User: The target is YbaQ, a putative bacterial HTH-type transcriptional regulator: MIPENRIPSHPGKILKEEFLDELGVSQVAFAAHIKVPVQRVNEIVRGKRGITSDTAWLLAQALDTTPEFWLNLQGTYDLALNRPERRIEKLRMAS

The starting binder is an antibody Fv: VH: QVQLVQSGAEVKKPGASVKVSCKASGYNFIFYRIHWVRQAPGQGLEWMGYIGLRPSYTKYAQNFQDRVTMTRDTSISTAYMELSRLRSDDTAVYYCARSSLFGNKFGMDYWGQGTTVTVSS VL: DIVMSQSPSSLSASVGDRVTITCKSSQSLFNDYYFNDGLAWYQQKPGKSPKLLIYWASTRASGVPDRFSGSGSGTDFTLTISSLQPEDFATYYCQQARSGYTFGQGTKLEIK

Folding the sequences together gives this model.
Amino acid sequence: MIPENRIPSHPGKILKEEFLDELGVSQVAFAAHIKVPVQRVNEIVRGKRGITSDTAWLLAQALDTTPEFWLNLQGTYDLALNRPERRIEKLRMAS
Amino acid sequence: QVQLVQSGAEVKKPGASVKVSCKASGYNFIFYRIHWVRQAPGQGLEWMGYIGLRPSYTKYAQNFQDRVTMTRDTSISTAYMELSRLRSDDTAVYYCARSSLFGNKFGMDYWGQGTTVTVSS
Amino acid sequence: DIVMSQSPSSLSASVGDRVTITCKSSQSLFNDYYFNDGLAWYQQKPGKSPKLLIYWASTRASGVPDRFSGSGSGTDFTLTISSLQPEDFATYYCQQARSGYTFGQGTKLEIK
């Protein structure tokens, strides 16, 4: 459910604040652990890069989450950010 | 299998302290907070606090802050709750329970078997 | 501090009945950080540890029968048992985790 007047935190903020900061793990060390360039982790944390299914699986394995956790956060963020200005009518079937 | 196994029953006098242990197995201990919840006879559940991985992430319920200390020893996957200056109304079953350190799975999904603490004069 | 109020305090029902337990919080439990409600439901049988049934107001925990469902948002939440079974005799607690952790006072369900 997406509140009309609110934008949730980007999942990268959650990665930094709820995971890396509490664990005391730097972005450099985390990137090395999941075997990706540190720029990829930095861009996610800064909200410049979304979490794809590939990244969701890496995060899930490293942080003991499900991949769906990350994809759901990303999906909720994307939906809240991109509410349509244009309305589309429901498809009708010829009878 | 995820398990939380607590130390045995305790009988204490008013003014004493009790320290209950909770040994975790079957999961990565550092990814979960350990909560302590008590239940007086015939009463509901009362949250006492949780211990996080780092001290700044440990929280105590307001009415226990003066008397409770929660610690953990990650080398043996064990959490501890110590309650001091015991009163007769501290008689209860004390439970440990885990929740994700992260918000990815909200709720206390595994509980210890409970430790009965009896405080009597 | 967020106060959690459950109703009813106790309830008698027959096997096969639809049972509804409500939980009301003194403040909204909606979490802008995760875009969900920080509410859980637990079942506790006599002499046993509590068991998590529902989290995020409506998500069933692993292994929980689908006759249990949670609904509601904000301040008003409902646990529903769609067809009561003999093993559902228990006390049910709601619990918030929006700000600290607080349990409701419990609802004792007796099966007749």
């Amino acid at each position: 459910m997406i509140p009309e007047n609110r934008i949730p935190s980007h999942p990268g903020k959650i990665l930094k604040e709820e995971f890396l900061d509490e664990l005391g793990v730097s972005q450099v060390a985390f990137a090395a652990h999941i075997k990706v360039p540190v720029q990829r982790v930095n861009e996610i944390v800064r909200g410049k890069r979304g979490i794809t299914s590939d990244t969701a699986w890496l995060l899930a394995q490293a942080l003991d989450t499900t991949p769906e956790f990350w994809l759901n956060l990303q999906g909720t963020y994307d939906l809240a950010l991109n509410r349509p200005e244009r309305r589309i009518e429901k498809l009708r079937m010829a009878s | 299998q995820v398990q939380l196994v607590q130390s045995g029953a305790e009988v204490k006098k008013p003014g004493a302290s009790v320290k209950v242990s909770c040994k975790a197995s079957g999961y990565n201990f550092i990814f979960y907070r350990i909560h302590w919840v008590r239940q007086a006879p015939g009463q509901g559940l009362e949250w006492m606090g949780y211990i996080g991985l780092r001290p700044s992430y440990t929280k105590y319920a307001q009415n226990f802050q003066d008397r409770v200390t929660m610690t953990r020893d990650t080398s043996i996957s064990t959490a501890y709750m110590e309650l001091s200056r015991l009163r007769s109304d501290d008689t209860a079953v004390y439970y440990c329970a885990r929740s994700s350190l992260f918000g990815n799975k909200f709720g206390m999904d595994y509980w210890g078997q409970g430790t009965t603490v009896t405080v009597s004069s | 501090d967020i106060v959690m109020s459950q109703s009813p305090s106790s309830l008698s029902a027959s096997v096969g009945d639809r049972v509804t337990i409500t939980c009301k919080s003194s403040q909204s439990l909606f979490n802008d950080y995760y875009f969900n409600d920080g509410l859980a439901w637990y079942q506790q049988k006599p002499g046993k540890s509590p068991k998590l049934l529902i989290y995020w107001a409506s998500t069933r925990a692993s292994g929980v029968p689908d006759r249990f469902s949670g609904s509601g948002s904000g301040t008003d939440f409902t646990l529903t048992i769609s067809s009561l079974q003999p093993e559902d005799f228990a006390t049910y607690y709601c619990q918030q985790a929006r700000s600290g952790y607080t349990f409701g006072q419990g609802t004792k369900l007796e099966i007749k």

Where do they meet?

Reply: All structures and binding effects here are computed predictions, not experimental measurements. Numbering is sequential along each chain, and binder residues are marked VH or VL.

VH covers a hydrophobic patch of target F19, L23 and L63, bordered by acidic E18, E22 and D64. VL CDR-L1 lies against the target's N-terminal loop, including P3 and R6, and reaches helical residues I14, E17, F69 and T76.

User: What does VH G52->H do?

Reply: Predicted affinity falls sharply. This CDR-H2 glycine only grazes target E22, and with histidine the antibody cannot be placed reliably. The loop may need glycine's small size or backbone freedom.

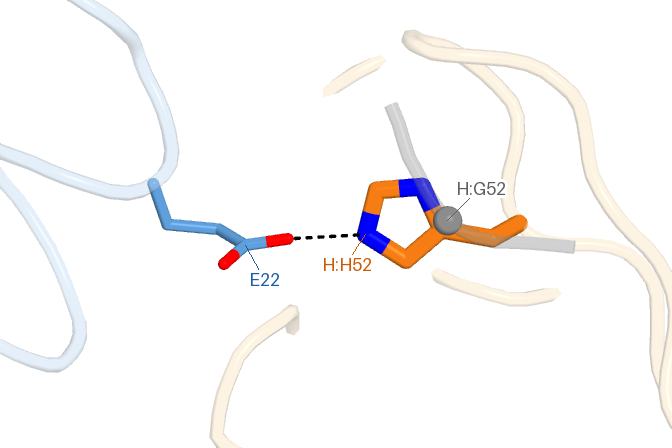
VH G52->H beside target E22, with the old residue gray, the new one orange and the target's residues blue. Only one of the repeated predictions is pictured each time, with dashes for its possible hydrogen bonds; the text counts only contacts that most of the models share.

User: And VL Y33->I?

Reply: Predicted affinity is about unchanged, so tyrosine stays. In CDR-L1, it rests against target S9, K13, I14 and E18, and hydrogen-bonds to E17 and the K13 backbone. Isoleucine keeps only I14, while VL Y34 trades its hydrogen bond to target E18 for contact with L73. The tyrosine's polar contacts apparently add little net benefit.

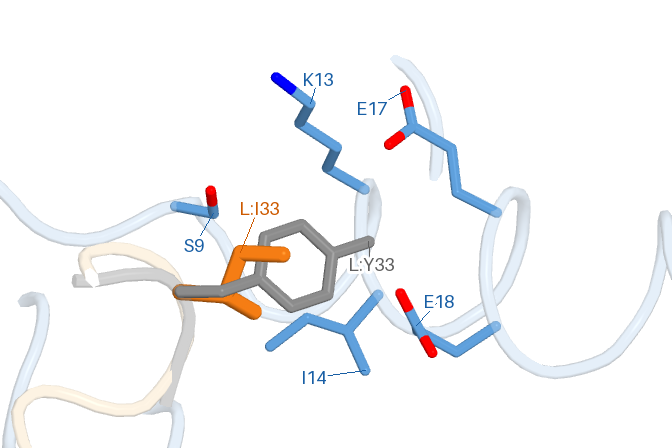
VL Y33->I with target S9, K13, I14, E17 and E18.

User: What about VH R33->L?

Reply: Predicted binding holds level, and the substitution is not kept. This CDR-H1 arginine forms a salt bridge with target E22, whereas leucine finds no lasting contact. VH F106 gains packing against target F69, which might offset the loss.

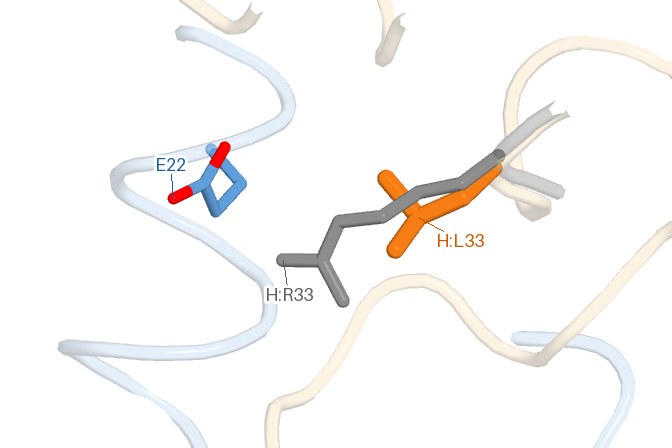
VH R33->L near target E22.

User: How does VL F35->Q fare?

Reply: It makes little difference to predicted affinity and is set aside. The CDR-L1 phenylalanine touches target I2, P3, R6, I7, P8 and T76; glutamine retains P3, P8 and T76. VL F30 also loses target P3, and VL Y33 its bond to the target K13 backbone. Despite its broad contact, the ring seems replaceable.

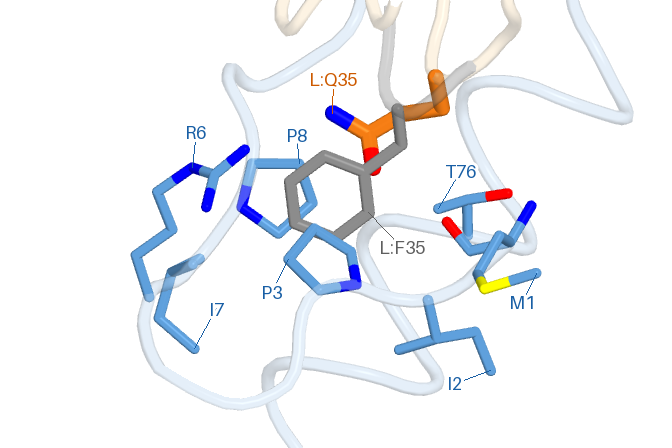
VL F35->Q with target I2, P3, R6, I7, P8 and T76.

User: And VH Y32->F?

Reply: Predicted affinity stays about the same, leaving the start as the best design so far. Removing the hydroxyl costs this CDR-H1 residue its hydrogen bond to target D64, and VL Y33 loses its bond to the target K13 backbone. Neither looks essential, perhaps because water can satisfy the same groups.

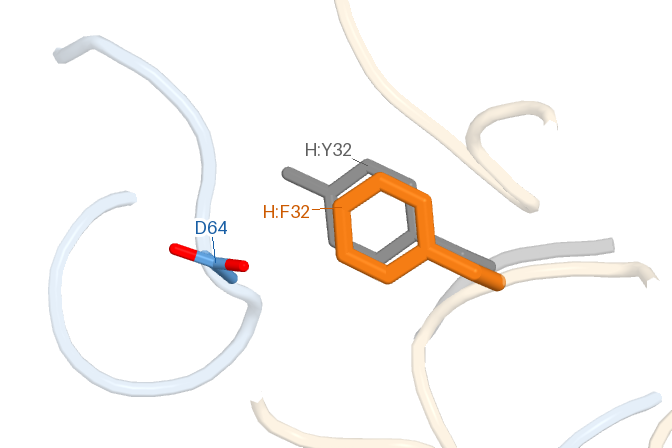
VH Y32->F beside target D64.

User: What happens with VH F31->N?

Reply: It is predicted to impair binding severely. The CDR-H1 phenylalanine lies against target L23, L63 and D64, and the asparagine design has no dependable binding arrangement. A small polar amide probably cannot replace a ring covering leucines.

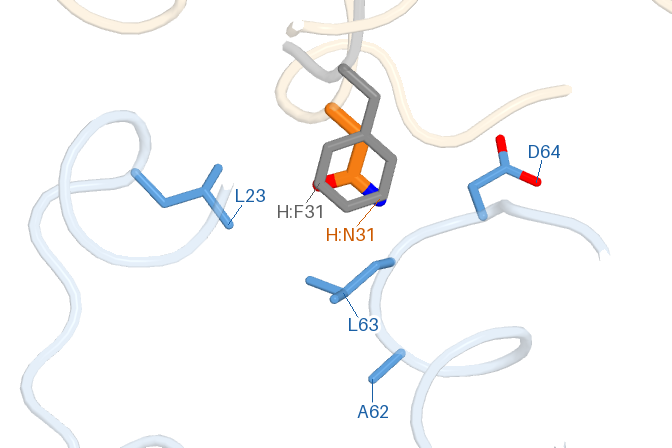
VH F31->N with target L23, A62, L63 and D64.

User: And VH F102->G?

Reply: Predicted affinity rises, making this the best design so far. The CDR-H3 phenylalanine presses against target E18, F19 and L23, while glycine merely brushes E18 and F19. Elsewhere, the VH L53 backbone gains a hydrogen bond to target E22 and VL Y34 reaches target L73, although VL Y33 loses its bond to the target K13 backbone. Removing the ring may let neighbouring loops settle better.

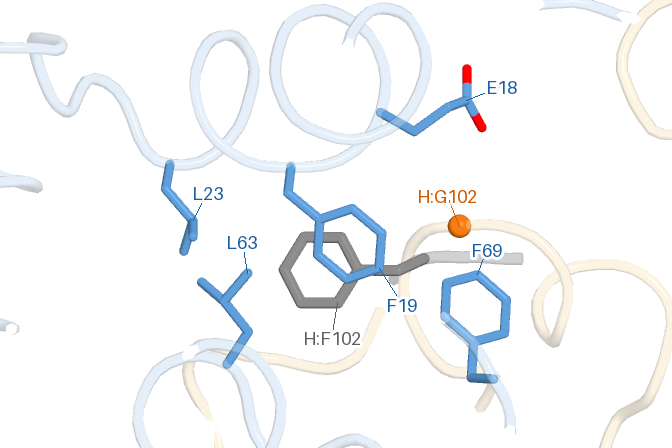
VH F102->G with target E18, F19, L23, L63 and F69.

User: On that background, what does VL F35->P do?

Reply: Predicted binding is much the same, so phenylalanine remains. Proline keeps only target P3 and T76. The backbones of VL N31 and VL Y34 gain hydrogen bonds to target R6, and that of VL D32 to target S9. These may compensate for the reduced packing, the lost VL D32 salt bridge to target R6, and the lost VL Y33 contact with target S9.

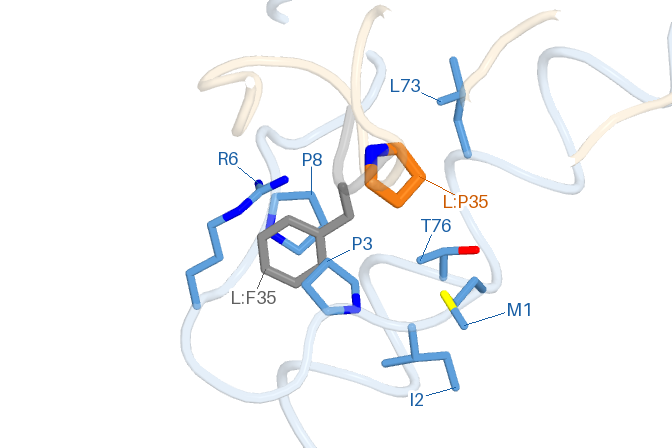
VL F35->P with target I2, P3, R6, P8, L73 and T76.

User: What about VH R54->T together with VL F35->D?

Reply: Predicted affinity falls steeply, and no trustworthy complex emerges. Beforehand, VH R54 in CDR-H2 hydrogen-bonds to the backbone of target D21 and E22, and VL F35 covers the target's N-terminal loop. Since glutamine and proline are tolerated there, losing the ring is an unlikely explanation. Burying aspartate's charge or removing the arginine could be responsible, but the pair cannot separate them.

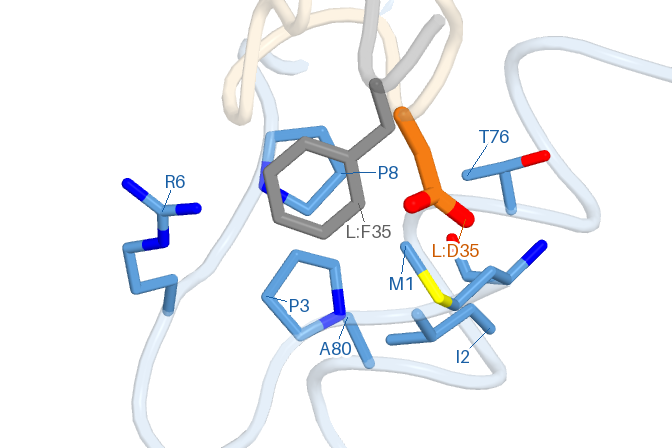
VL F35->D laid onto the earlier design's pose, with target I2, P3, R6, P8, T76 and A80.

User: And VL F30->R with VL D32->I?

Reply: This CDR-L1 pair is predicted to impair binding. VL F30 sits against target P3 and R6, and VL D32 forms a salt bridge with that R6. The new arginine only skims target M1 and P3, and the isoleucine R6 and S9. VL Y34 also loses its hydrogen bond to target E18. Lost packing and lost charge pairing may both contribute.

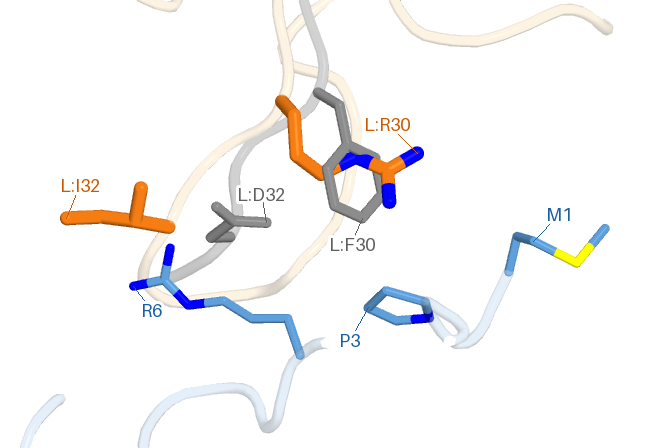
VL F30->R and VL D32->I with target M1, P3 and R6.

User: How does VL Y33->R fare?

Reply: It is predicted to improve binding and joins VH F102->G in the best design so far. Arginine keeps contact with target I14 and replaces tyrosine's hydrogen bond to E17 with salt bridges to E17 and E18. Its backbone bonds to that of target S9, and VL Y34 gains packing against target E18. Since isoleucine changes little here, the gain plausibly comes from matching the acidic pair, despite the nearby positive charge of target K13.

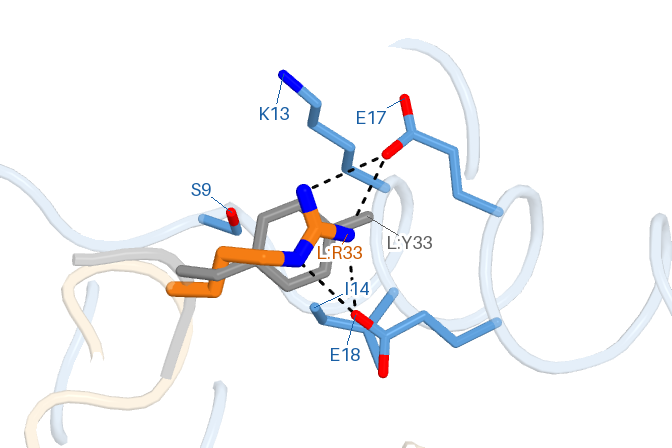
VL Y33->R with target S9, K13, I14, E17 and E18.

User: What about VH Y57->H plus VL Y34->K?

Reply: Predicted affinity falls a long way. VL Y34 in CDR-L1 nestles among target I14, E18, F69 and L73 and hydrogen-bonds to E18; lysine holds none of these. In CDR-H2, histidine keeps tyrosine's contact with target E22 but loses D21, and VH L53 and VH R54 lose bonds to target E22. Lysine seems poorly suited to that largely hydrophobic patch, though either substitution could contribute.

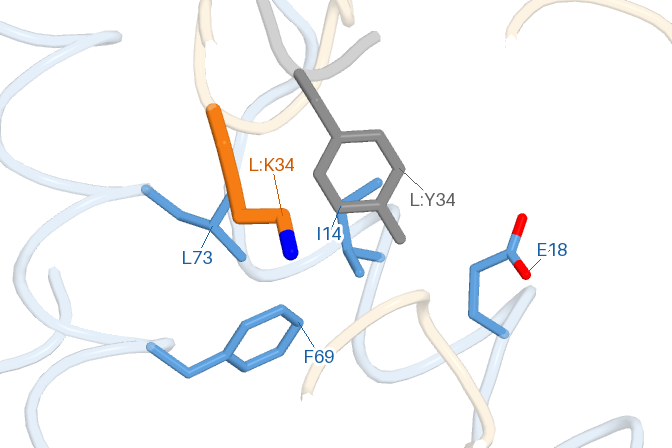
VL Y34->K with target I14, E18, F69 and L73.

User: And VH F31->G with VL Y34->P?

Reply: Together they are predicted to impair binding greatly, leaving the antibody's placement uncertain. They remove the rings covering target L23 and L63 on one side and I14, F69 and L73 on the other. That fits the earlier losses involving these positions, without showing which matters more.

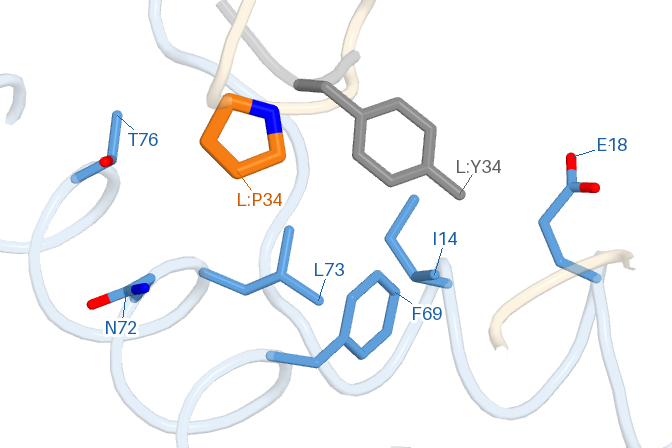
VL Y34->P with target I14, E18, F69, N72, L73 and T76.

User: What do VH L53->N and VH T58->I do?

Reply: Predicted affinity rises, and both CDR-H2 substitutions are carried forward. The leucine contacts target E22 and L23, with a backbone hydrogen bond to E22, while asparagine hardly reaches either. VH position 58 has no lasting target contact before or after. VH I30 gains packing against target L23 and VH R33 against target E22, but VH R54 loses its bond to the target E22 backbone and VL W56 leaves target F69. These mixed changes do not clearly explain the gain.

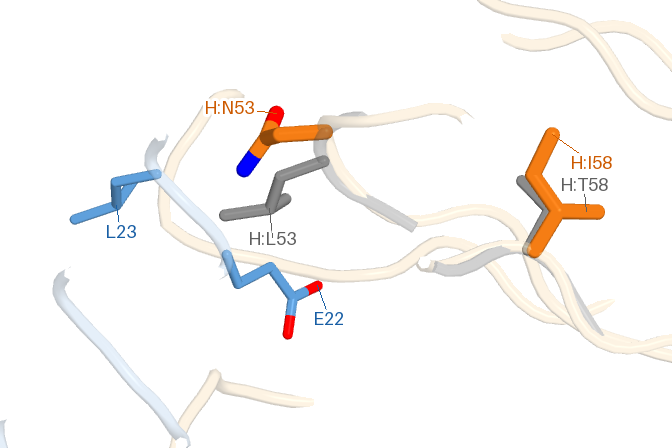
VH L53->N and VH T58->I with target E22 and L23.

User: And VH N104->E?

Reply: Predicted affinity is essentially unchanged, so asparagine stays. It has no stable target contact from CDR-H3, whereas glutamate touches target T65, T66 and F69 and hydrogen-bonds to the T66 side chain and backbone. However, VH G103 loses its backbone hydrogen bond to target E18, possibly cancelling the benefit.

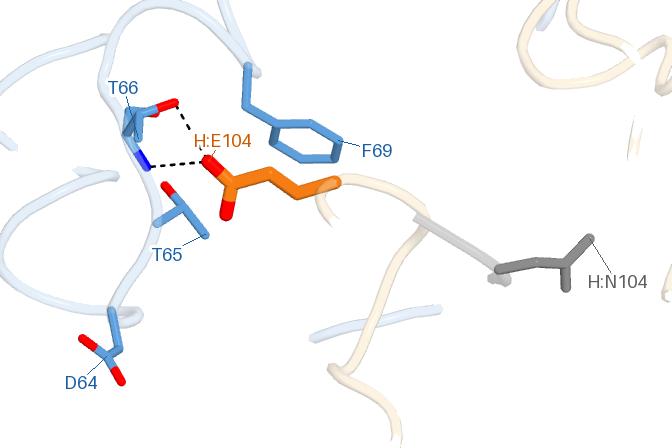
VH N104->E, with the old binder laid onto the new pose, beside target D64, T65, T66 and F69.

User: Which design is best overall?

Reply: The one combining VH L53->N, VH T58->I, VH F102->G and VL Y33->R. Its predicted binding is far better than the start's, with moderate confidence in the modelled interface.

Its sequence is: VH: QVQLVQSGAEVKKPGASVKVSCKASGYNFIFYRIHWVRQAPGQGLEWMGYIGNRPSYIKYAQNFQDRVTMTRDTSISTAYMELSRLRSDDTAVYYCARSSLGGNKFGMDYWGQGTTVTVSS VL: DIVMSQSPSSLSASVGDRVTITCKSSQSLFNDRYFNDGLAWYQQKPGKSPKLLIYWASTRASGVPDRFSGSGSGTDFTLTISSLQPEDFATYYCQQARSGYTFGQGTKLEIK

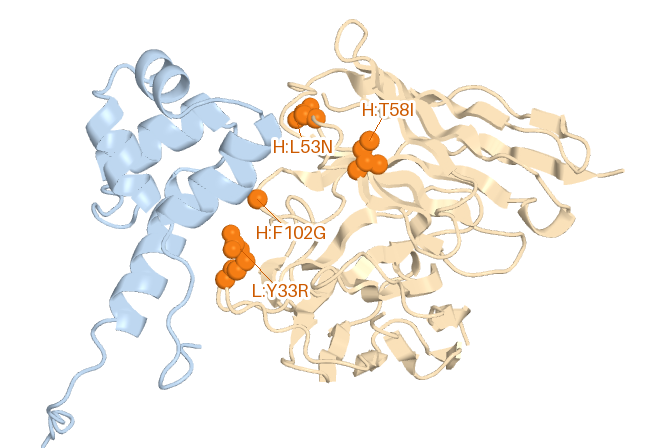
The whole final complex, with the target pale blue, the binder pale orange and side chains that differ from the start as orange spheres.

User: What does this target want from a binder?

Reply: The predictions favor an aromatic ring at VH 31 over target L23 and L63, and probably tyrosine at VL 34 among target I14, E18, F69 and L73, though that evidence comes from paired substitutions. They favor arginine at VL 33 facing target E17 and E18, glycine over phenylalanine at VH 102, and VH N53 with VH I58 as a pair. They also support keeping VL F30 and VL D32 together against target P3 and R6.

VH 32, VH 33, VH 104 and VL 35 tolerate the single substitutions tried, so extensive contact alone does not make a residue essential. The predictions argue against bulk at VH 52, removing the rings at VH 31 or VL 34, and combining an acidic VL 35 with the loss of VH R54.